# Nanobody mutants against a DUF2288 domain-containing protein from Geobacteraceae

Target, DUF2288 domain-containing protein (possibly one domain of it): MSAIKEELATKIDSTDWLSLRAHLERGGVIIVDPMLDLAEVGAAVANDEVKTVERWLLSGLLSKPSAEQIQAWDAESGKSFLCLIVSPYVLAQEERPVKG

Starting nanobody, the first template, with both chains numbered sequentially: QVQLVESGGGLVQAGGSLRLSCAASGSITSSSSMGWYRQAPGKQRDFLAVIITPDDIAYADSVKGRFTISRDNAKNTAYLQMNSLKVEDTAVYYCAATSRRERFVTYWGQGTQVTVSS

In silico complex, binder last:
């Protein structure tokens, strides 16, 4: 495990959709599929690991939020994400509800 | 201006083969990564294959062993060789690529129809 990944893991925080939405206008929100390790993605982005990021992007594991997703999240009460800031990006991963 | 143009779709009998092409232009260069997807009517768009480099290729489990992605860097063109085609492979096939101009942006072609008859 790299030192950068370990450091980034300590910076993961939970945030609500309303707070995350403020970053959309700058295009800085990147949605991370739940199967990926958020700190690992953060490390790859921070280290400019171009090929790794492109593999995730083209496999559908990273994406910018779609208009459909935004509309769905705008309508949800209490929608939350695990977030990791790797400036200028906010990496966001949907939290799975514990009991639905 | 980014442009991806798929070609090679059409009607083919089950068990047959078809080769799709995706010619890229604009800011899509030989260093960009490319992939293939498909979408059947009423279904979500499915990932099929991605080529990052000649040695860094991934496939969806559903097509592994039947489909092969490749790329001709001199022509800036990606290919999808589809063998042992089945009726359930009927879909619109899309090419996708990354751009060096914008991080986290994927570009898409218009799609080409593949119809597999029994």
């Amino acid at each position: 495990m790299s030192a950068i990944k370990e450091e980034l893991a300590t910076k993961i925080d939970s945030t609500d959709w309303l707070s995350l939405r403020a970053h959309l206008e700058r295009g800085g929100v990147i949605i991370v599929d739940p199967m990926l390790d958020l700190a690992e993605v953060g490390a790859a982005v921070a280290n400019d690991e171009v090929k790794t990021v492109e593999r995730w992007l083209l496999s559908g594991l990273l994406s910018k939020p779609s208009a459909e997703q935004i509309q769905a999240w705008d309508a949800e009460s209490g929608k939350s994400f695990l977030c990791l800031i790797v400036s200028p990006y906010v990496l966001a991963q949907e939290e799975r509800p514990v009991k639905g | 201006q980014v442009q991806l143009v798929e070609s090679g779709g059409g009607l083919v009998q089950a068990g047959g083969s078809l080769r799709l092409s995706c010619a890229a232009s604009g800011s899509i260069t030989s260093s960009s990564s490319m992939g293939w997807y498909r979408q059947a009517p009423g279904k979500q768009r499915d990932f099929l294959a991605v080529i990052i480099t000649p040695d860094d290729i991934a496939y969806a489990d559903s097509v592994k062993g039947r489909f092969t992605i490749s790329r001709d860097n001199a022509k800036n063109t990606a290919y999808l060789q589809m063998n042992s085609l089945k009726v359930e492979d009927t879909a619109v096939y899309y090419c996708a690529a990354t751009s060096r101009r914008e991080r986290f942006v994927t570009y898409w072609g218009q799609g080409t129809q593949v119809t597999v008859s029994s």

Every structure and every effect on binding described here was computed by a structure prediction model; none was measured in a laboratory.

## S32D + S33P + R103K

In silico, S32D + S33P + R103K should lower affinity for the target, and by a large margin, so the starting nanobody stayed the template. Ser32 and Ser33 sit in CDR1. Ser32 had no lasting contact with the target, while Ser33 hydrogen-bonded to the target's Glu54 and rested against it. Arg103, in CDR3, formed a salt bridge with the target's Asp48, hydrogen-bonded to the backbone of Val45 and lay against Val45 and Tyr89. The model could not place the mutant reliably, so there are no new contacts to compare. With the mutations made together, the loss cannot be assigned to any one of them.

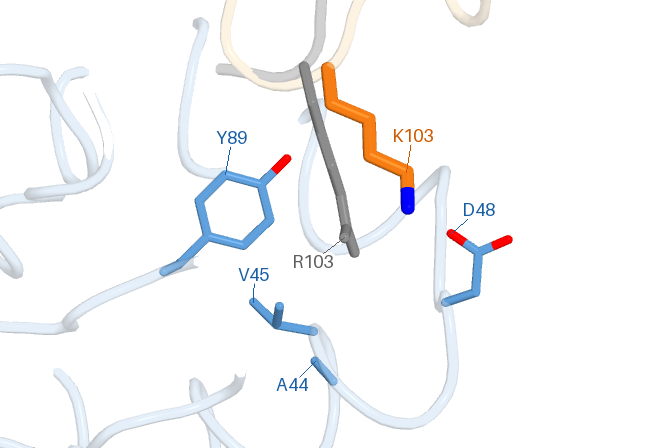
Close-up of R103K, with the old side chain in gray, the new one in orange and the target's Ala44, Val45, Asp48 and Tyr89 in blue. The close-ups each come from a single predicted structure, whose polar contacts are dashed; some don't hold up in repeat predictions, and the text doesn't count them.

## S33P + V105T + T106I

The S33P + V105T + T106I mutant's affinity for the target is estimated to be higher than that of the template, and it became the new template. In CDR1, Pro33 gave up the serine's hydrogen bond to the target's Glu54 but now lay against both Glu54 and Leu58. In CDR3, Thr105 stayed at the margin near the target's Leu57 and Lys64, as Val105 had been, while Ile106 settled against Leu57, which Thr106 had only grazed. Nearby, the binder's Thr98 exchanged its hydrogen bond to Glu54 for contact with Leu57, and Ile52 and Thr53 moved off Lys51. A likely reason for the gain is the extra nonpolar surface facing the target's leucines, though the mutations were not tested apart.

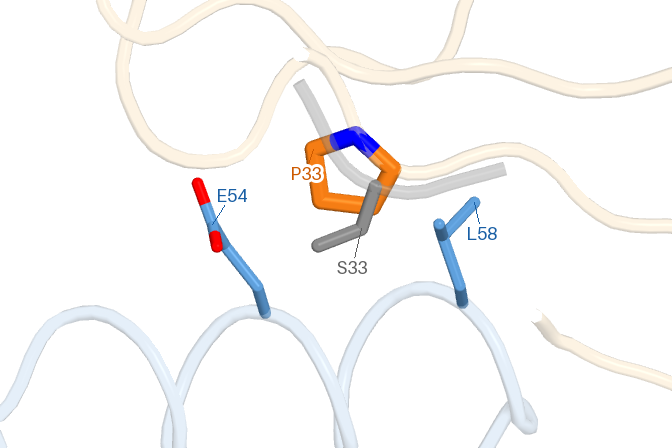
Close-up of S33P, with the target's Glu54 and Leu58.

## I52K

So here's the deal with the I52K mutant: it is predicted to bind the target far worse. The template was kept. Ile52 belongs to CDR2, and in the template its nonpolar side chain rested on the target's Arg55. With lysine there, the model no longer settled on a dependable arrangement of the two proteins. This was a single mutation, so the predicted loss belongs to it alone. The probable cause is charge: lysine brings a positive group to a patch where the target already has Arg55 and Lys51, and like charges repel.

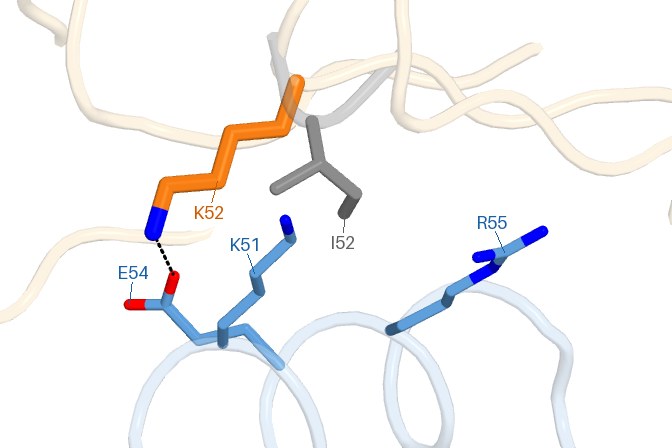
Close-up of I52K, with the target's Lys51, Glu54 and Arg55.

## P33M + A96S + R103K

The consequence of P33M + A96S + R103K for complex formation with the target was a large predicted loss, and the template did not change. Pro33 in CDR1 had been lying against the target's Glu54 and Leu58. Ala96, at the start of CDR3, only skimmed Leu58. Arg103 held its salt bridge to Asp48, its hydrogen bond to the backbone of Val45 and its contact with Tyr89. The mutant gave no trustworthy pose, so what Met33, Ser96 and Lys103 would do at the interface is unknown. The contacts do not show which mutation mattered most.

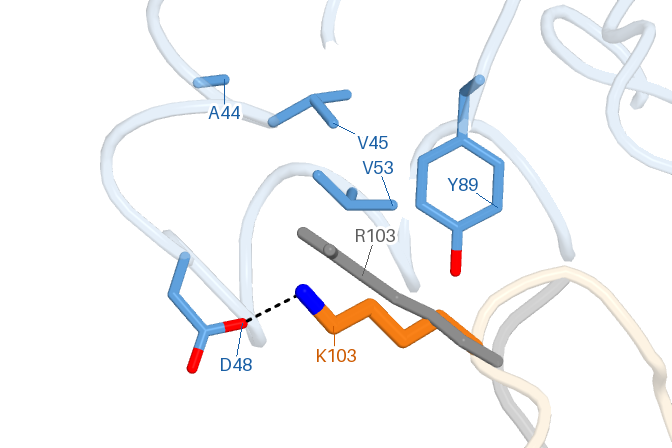
Close-up of R103K, with the target's Ala44, Val45, Asp48, Val53 and Tyr89.

## R100E

The interaction made by the R100E mutant keeps, by prediction, about the strength of the template. The mutation was not carried forward. Arg100 in CDR3 formed a salt bridge with the target's Glu54 and also lay along the target's Val50. Glu100 reverses the charge, so the salt bridge disappeared, but the contact with Val50 remained. Losing a salt bridge would normally be expected to cost something. That it made so little difference suggests the pair with Glu54 contributed little to the modelled binding, and that the part of the side chain lying on Val50 was enough.

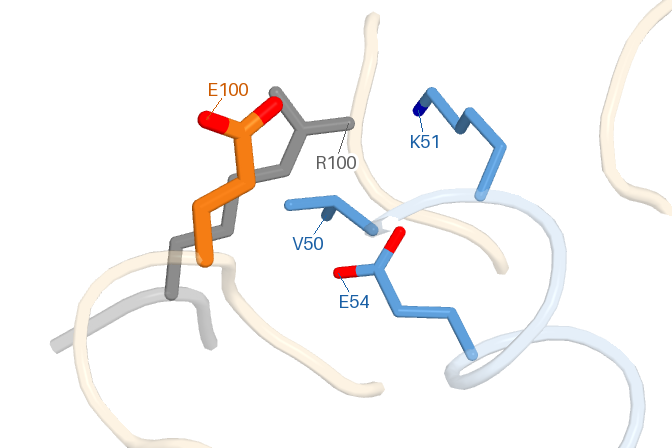
Close-up of R100E, with the target's Val50, Lys51 and Glu54.

## R103K

In silico, R103K should not alter affinity for the target to any clear degree, and the template kept its arginine. Lys103 held the salt bridge to the target's Asp48 but lost the hydrogen bond to the backbone of Val45 and the contact with Tyr89. The likely reason it was tolerated is that lysine carries the same positive charge as arginine and can still pair with Asp48. This result also sheds light on P33M + A96S + R103K, which was built on the same template: R103K alone does not account for that loss, which must involve P33M, A96S or the combination.

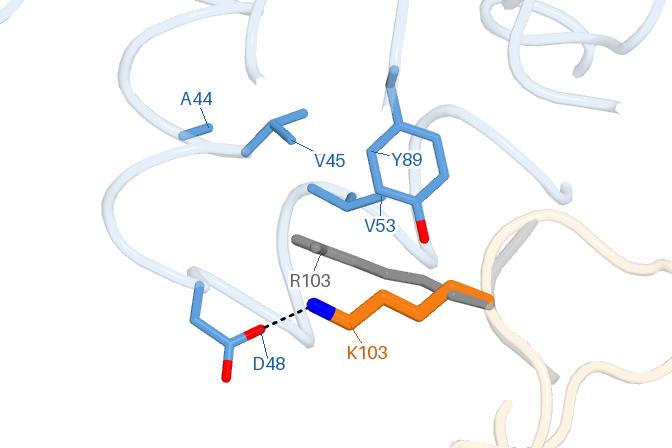
Close-up of R103K, with the target's Ala44, Val45, Asp48, Val53 and Tyr89.

## A96I + S99I + R100E

The A96I + S99I + R100E mutant's affinity for the target is estimated to be higher than that of the template, which it replaced. All these positions are in CDR3. Ile96 now lay firmly against the target's Leu58, where Ala96 had only skimmed it. Ile99, like Ser99 before it, had no lasting contact. Glu100 again gave up the salt bridge to Glu54 and kept to Val50, this time with its negative charge near the target's Asp48. Around them, the binder's Ile52 regained Lys51, Thr98 moved from Leu57 to Glu54, Ile106 reached Leu58, and Phe104 let go of Val45. Since R100E alone had made little difference, the gain more probably involves the isoleucines, with Ile96 offering the larger nonpolar surface to Leu58.

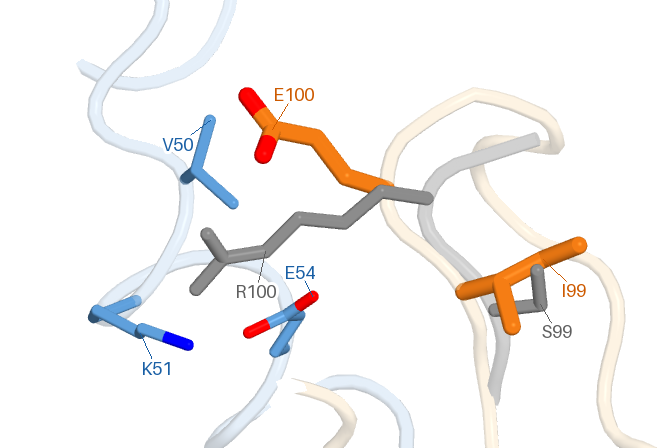
Close-up of R100E and S99I, with the target's Val50, Lys51 and Glu54.

## I96F + R103L + F104M

So here's the deal with the I96F + R103L + F104M mutant: it is predicted to bind the target far worse, and the template stayed. In that template, Ile96 covered the target's Leu58, Arg103 paired with Asp48, and Phe104 sat among Ile30, Val53 and Tyr89. All three residues are in CDR3. The model gave no pose for the mutant that could be relied on. One probable contribution is the loss of charge at position 103, since leucine cannot form a salt bridge with Asp48, but the other mutations may have mattered as much.

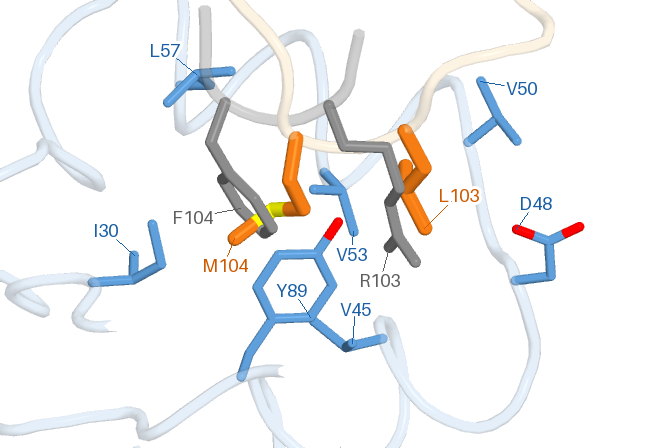
Close-up of F104M and R103L, with the target's Ile30, Val45, Asp48, Val50, Val53, Leu57 and Tyr89.

## P33Y + T98M + R103A

The consequence of P33Y + T98M + R103A for complex formation with the target was a large predicted loss, so nothing was carried forward. Pro33 in CDR1 and Thr98 in CDR3 had both rested on the target's Glu54 and Leu58, and Arg103 had held its salt bridge to Asp48. None of the replacements could be placed with confidence. Alanine is small and uncharged, so the pairing with Asp48 would be gone, which may explain part of the drop. What Tyr33 and Met98 added to it cannot be separated.

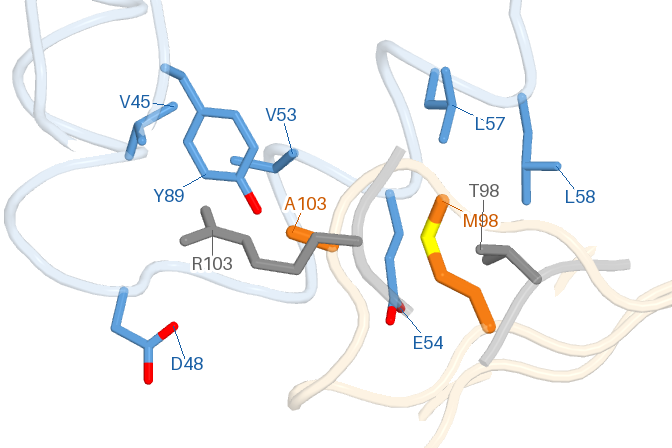
Close-up of T98M and R103A, with the target's Val45, Asp48, Val53, Glu54, Leu57, Leu58 and Tyr89.

## I52V + T98S + F104L

The interaction made by the I52V + T98S + F104L mutant loses much of its predicted strength against the template, which was retained. Here the model still produced a pose, so the changes can be followed. Val52 in CDR2 stayed on the target's Lys51 and Arg55 but dropped Glu54. Ser98 in CDR3 kept Leu58 and also dropped Glu54. Leu104 kept Ile30 and Tyr89, and exchanged Val53 for Leu57. Every replacement is smaller than the residue it displaced, so a plausible reason is a thinner fit spread across the interface, with no single mutation shown to be responsible.

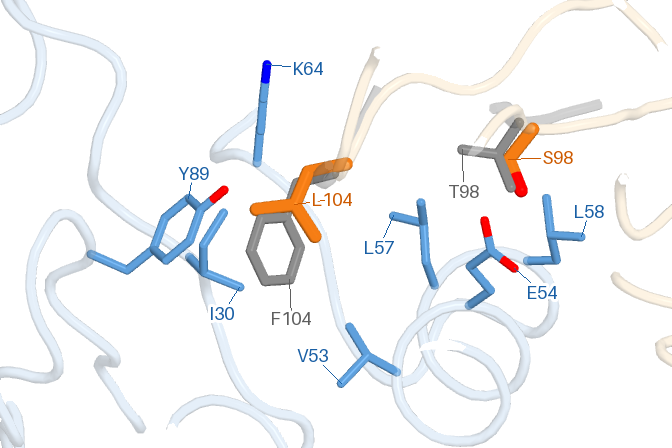
Close-up of F104L and T98S, with the target's Ile30, Val53, Glu54, Leu57, Leu58, Lys64 and Tyr89.

## D56E + A97V + T105L

In silico, D56E + A97V + T105L should lower affinity for the target by a large margin, and the template was unchanged. Asp56 in CDR2 formed a salt bridge with the target's Arg55, and Glu56, which has the same charge on a longer side chain, still formed it. In CDR3, Val97 lost the faint contact Ala97 had with Leu58, and Leu105 stayed near Leu57 but left Lys64. These shifts are small beside the size of the predicted loss. The contacts do not explain it.

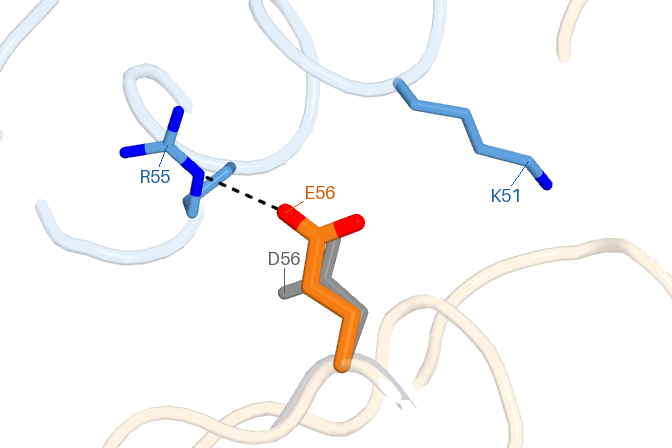
Close-up of D56E, with the target's Lys51 and Arg55.

## D56E + R103H + F104G

The D56E + R103H + F104G mutant's affinity for the target is estimated to be far lower than that of the template, which remained in use. Asp56 had paired with the target's Arg55, Arg103 with Asp48, and Phe104 had filled the space by Ile30, Val53 and Tyr89. No reliable pose came out for the mutant. The most drastic change in size is F104G: glycine has no side chain, so the aromatic contact with that nonpolar group would vanish. That is a likely part of the loss, though not one the model isolated.

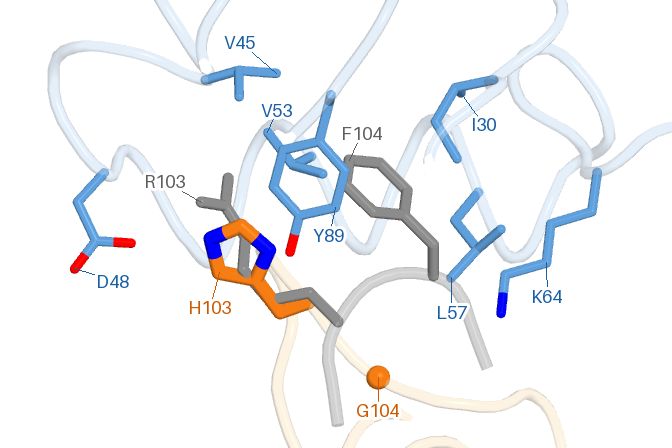
Close-up of F104G and R103H, the mutant laid onto the earlier design's pose, with the target's Ile30, Val45, Asp48, Val53, Leu57, Lys64 and Tyr89.

## T98M + F104M + T105M

So here's the deal with the T98M + F104M + T105M mutant: it is predicted to bind the target far worse, and it was set aside. These CDR3 mutations came with a different pose. Met98 lay against the target's Val50, Val53, Glu54 and Leu57. Met104 reached Val45, Asp48, Val50 and Val53, with its own backbone hydrogen-bonded to Asp48, and no longer met Ile30 or Tyr89. Met105 touched Pro88. The new contacts are plentiful, yet the prediction is poor, and because the whole binder moved they cannot be matched one for one with the old. They leave the loss unexplained.

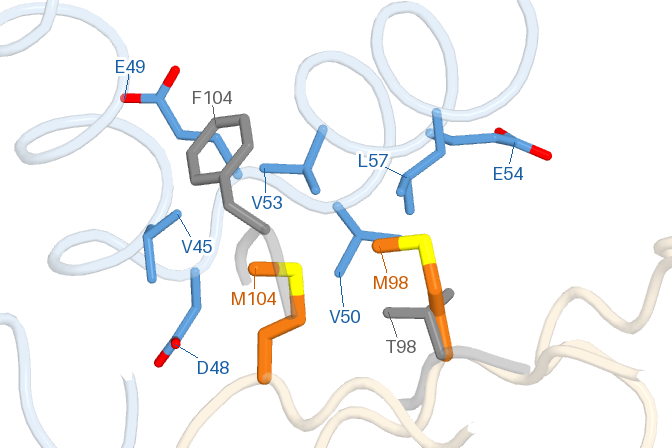
Close-up of F104M and T98M, the old binder laid onto the new pose, with the target's Val45, Asp48, Glu49, Val50, Val53, Glu54 and Leu57.

## D56Y + F104V + T105S

The consequence of D56Y + F104V + T105S for complex formation with the target was a large predicted loss, leaving the template as it was. Asp56 in CDR2 had its salt bridge with the target's Arg55, Phe104 in CDR3 its place by Ile30, Val53 and Tyr89, and Thr105 a marginal position near Leu57 and Lys64. The mutant had no dependable pose. Tyrosine lacks the negative charge that paired with Arg55, which probably hurt, but valine is also much smaller than phenylalanine, and the two effects cannot be told apart.

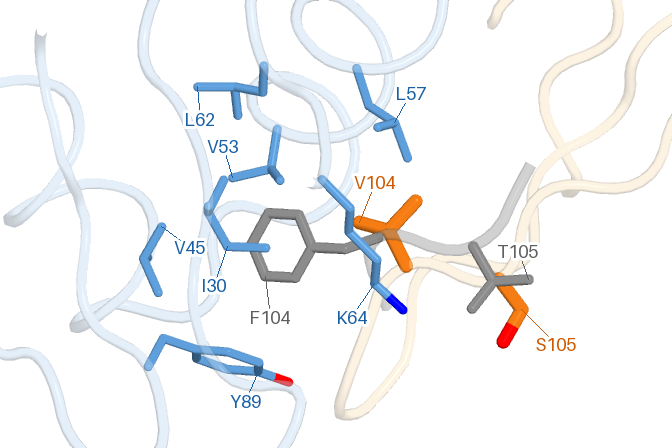
Close-up of F104V and T105S, the mutant laid onto the earlier design's pose, with the target's Ile30, Val45, Val53, Leu57, Leu62, Lys64 and Tyr89.

## S32D

The interaction made by the S32D mutant gains predicted strength over the template, and the mutation was carried forward. Ser32 in CDR1 had no lasting contact with the target. Asp32 gained no favorable one: its negative charge lies in the neighborhood of the target's Glu54, which on its own should be mildly unfavorable. Elsewhere, the binder's Thr98 added contact with Leu57, while Ile52 left Glu54. As a single mutation, S32D can be credited with the predicted gain, but the contacts do not account for it.

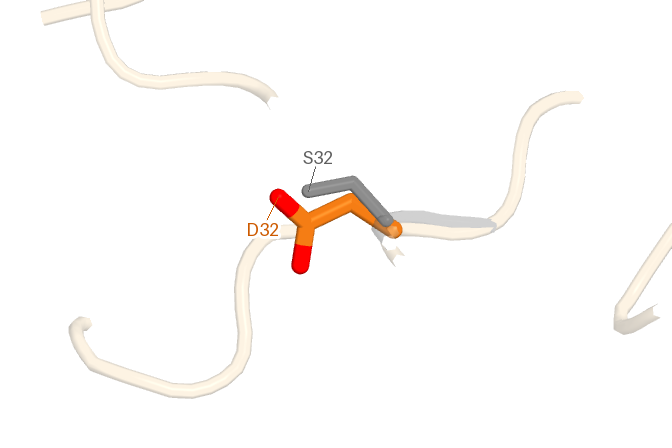
Close-up of S32D, with no target residue close enough to be drawn.

## D32N + I96A + I99D

In silico, D32N + I96A + I99D should lower affinity for the target, so the template held. Asn32 removed the negative charge near the target's Glu54 and made no lasting contact of its own. Ala96 fell back to skimming Leu58, where Ile96 had lain firmly. Asp99 came only marginally near Glu54. The binder's Thr98 gained a hydrogen bond to Glu54 and Phe104 regained Val45, while Ile106 lost Leu58 and Glu100 moved away from Asp48. The reduced nonpolar contact with Leu58 is a likely reason for the loss, though the mutations were not separated.

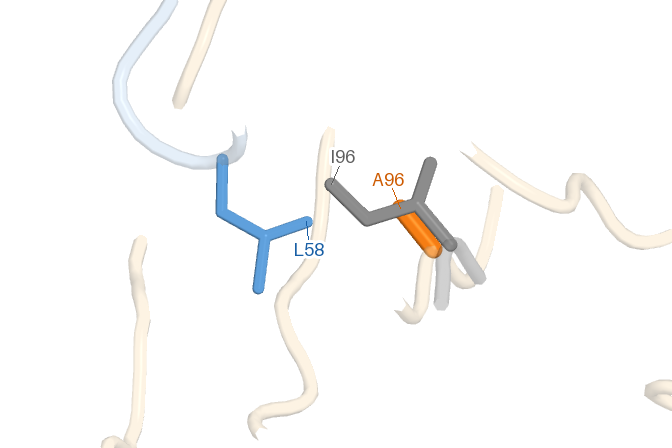
Close-up of I96A, with the target's Leu58.

## I96A + R103L + I106V

The I96A + R103L + I106V mutant's affinity for the target is estimated to be far lower than that of the template, which was kept. Ala96 again only skimmed the target's Leu58. Val106 held Leu57 but lost Leu58. Leu103 turned to Val53, giving up the salt bridge to Asp48, the hydrogen bond to the backbone of Val45 and the contact with Tyr89. Glu100 also moved away from Asp48. Replacing a charged side chain with a nonpolar one beside Asp48 probably weighed heavily, alongside the thinner cover over Leu58.

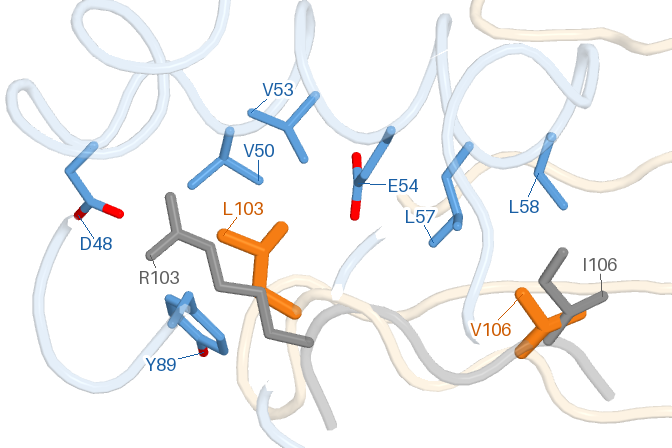
Close-up of R103L and I106V, with the target's Asp48, Val50, Val53, Glu54, Leu57, Leu58 and Tyr89.

## P33V + T98Y + E100F

So here's the deal with the P33V + T98Y + E100F mutant: it is predicted to bind the target far worse, and the template stood. Pro33 had rested on the target's Glu54 and Leu58, Thr98 on Glu54, Leu57 and Leu58, and Glu100 on Val50 with Asp48 nearby. The model found no convincing pose for the mutant. Tyrosine and phenylalanine are both much bulkier than the residues they replaced, so crowding in CDR3 is a possible reason, but the prediction cannot confirm it.

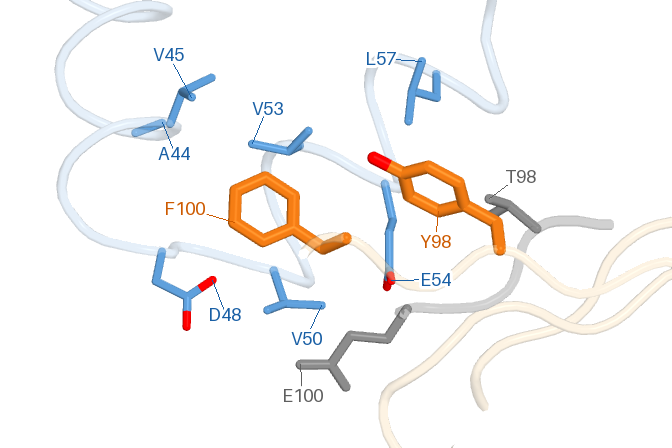
Close-up of T98Y and E100F, with the target's Ala44, Val45, Asp48, Val50, Val53, Glu54 and Leu57.

## P33M + I52F + D56G

The consequence of P33M + I52F + D56G for complex formation with the target was a large predicted loss, and the template was not replaced. Pro33 had lain on the target's Glu54 and Leu58, Ile52 on Lys51 and Arg55, and Asp56 had paired with Arg55. No pose could be trusted for the mutant. Glycine cannot supply the charge that met Arg55, which is a likely part of the loss, while the shares of Met33 and Phe52 remain unknown.

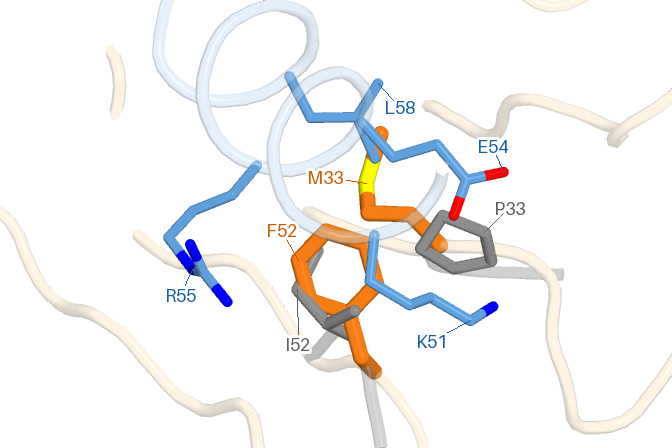
Close-up of I52F and P33M, the mutant laid onto the earlier design's pose, with the target's Lys51, Glu54, Arg55 and Leu58.

## The best design

The best design overall is the S32D mutant. Relative to the starting nanobody it carries S32D + S33P + A96I + S99I + R100E + V105T + T106I. It is predicted to bind far better than the start, with moderate confidence in the modelled interface.

Final sequence: QVQLVESGGGLVQAGGSLRLSCAASGSITSSDPMGWYRQAPGKQRDFLAVIITPDDIAYADSVKGRFTISRDNAKNTAYLQMNSLKVEDTAVYYCIATIERERFTIYWGQGTQVTVSS

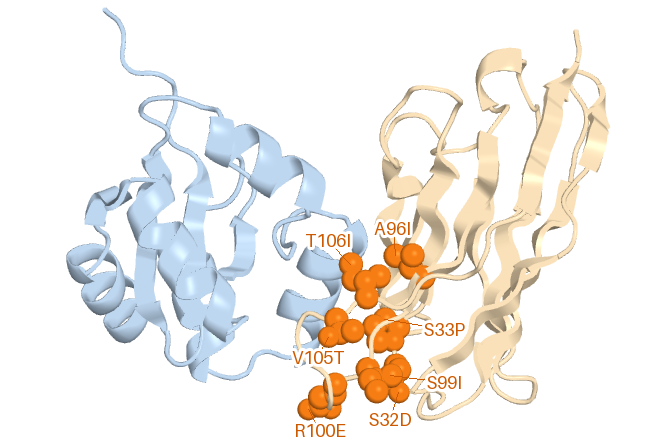
The whole final complex, with the target in pale blue, the binder in pale orange and the side chains that differ from the start as orange spheres.

## What this target wants from a binder

The predictions favor nonpolar side chains over the target's Leu57 and Leu58. In the best design, Pro33, Ile96 and Ile106 do this work, with Thr98 beside them. Isoleucine at 96 and 106 arrived in improved mutants, and the smaller Ala96 and Val106 appeared only with losses once the isoleucines were in place. None of these changes was tested alone.

At position 103 they favor a positive charge facing the target's Asp48. Lysine alone did about as well as arginine, whereas leucine, alanine and histidine occurred only in mutants with large losses, always with other mutations. At 104 they favor phenylalanine, set among the target's Ile30, Val53 and Tyr89. Methionine, leucine, glycine and valine all came with large losses, again never alone.

In CDR2, Ile52 suits the target's Lys51 and Arg55, and a positive charge there is the clearest thing to avoid, since I52K was predicted to fail by itself. Asp56 pairs with Arg55. Glutamate kept that salt bridge in the one mutant with a usable pose, yet both mutants containing it were much worse, so keeping the charge may not be sufficient.

Position 100 is more forgiving of charge, as arginine and glutamate fared alike when swapped alone. Aspartate at 32 is favored over serine for reasons the contacts do not reveal.

Context matters too. S32D, S33P and R103K were predicted to fail together in the starting nanobody, yet S32D later helped alone, S33P was part of an improved mutant, and R103K alone was tolerated. A mutation's predicted effect is best read against the template that carried it.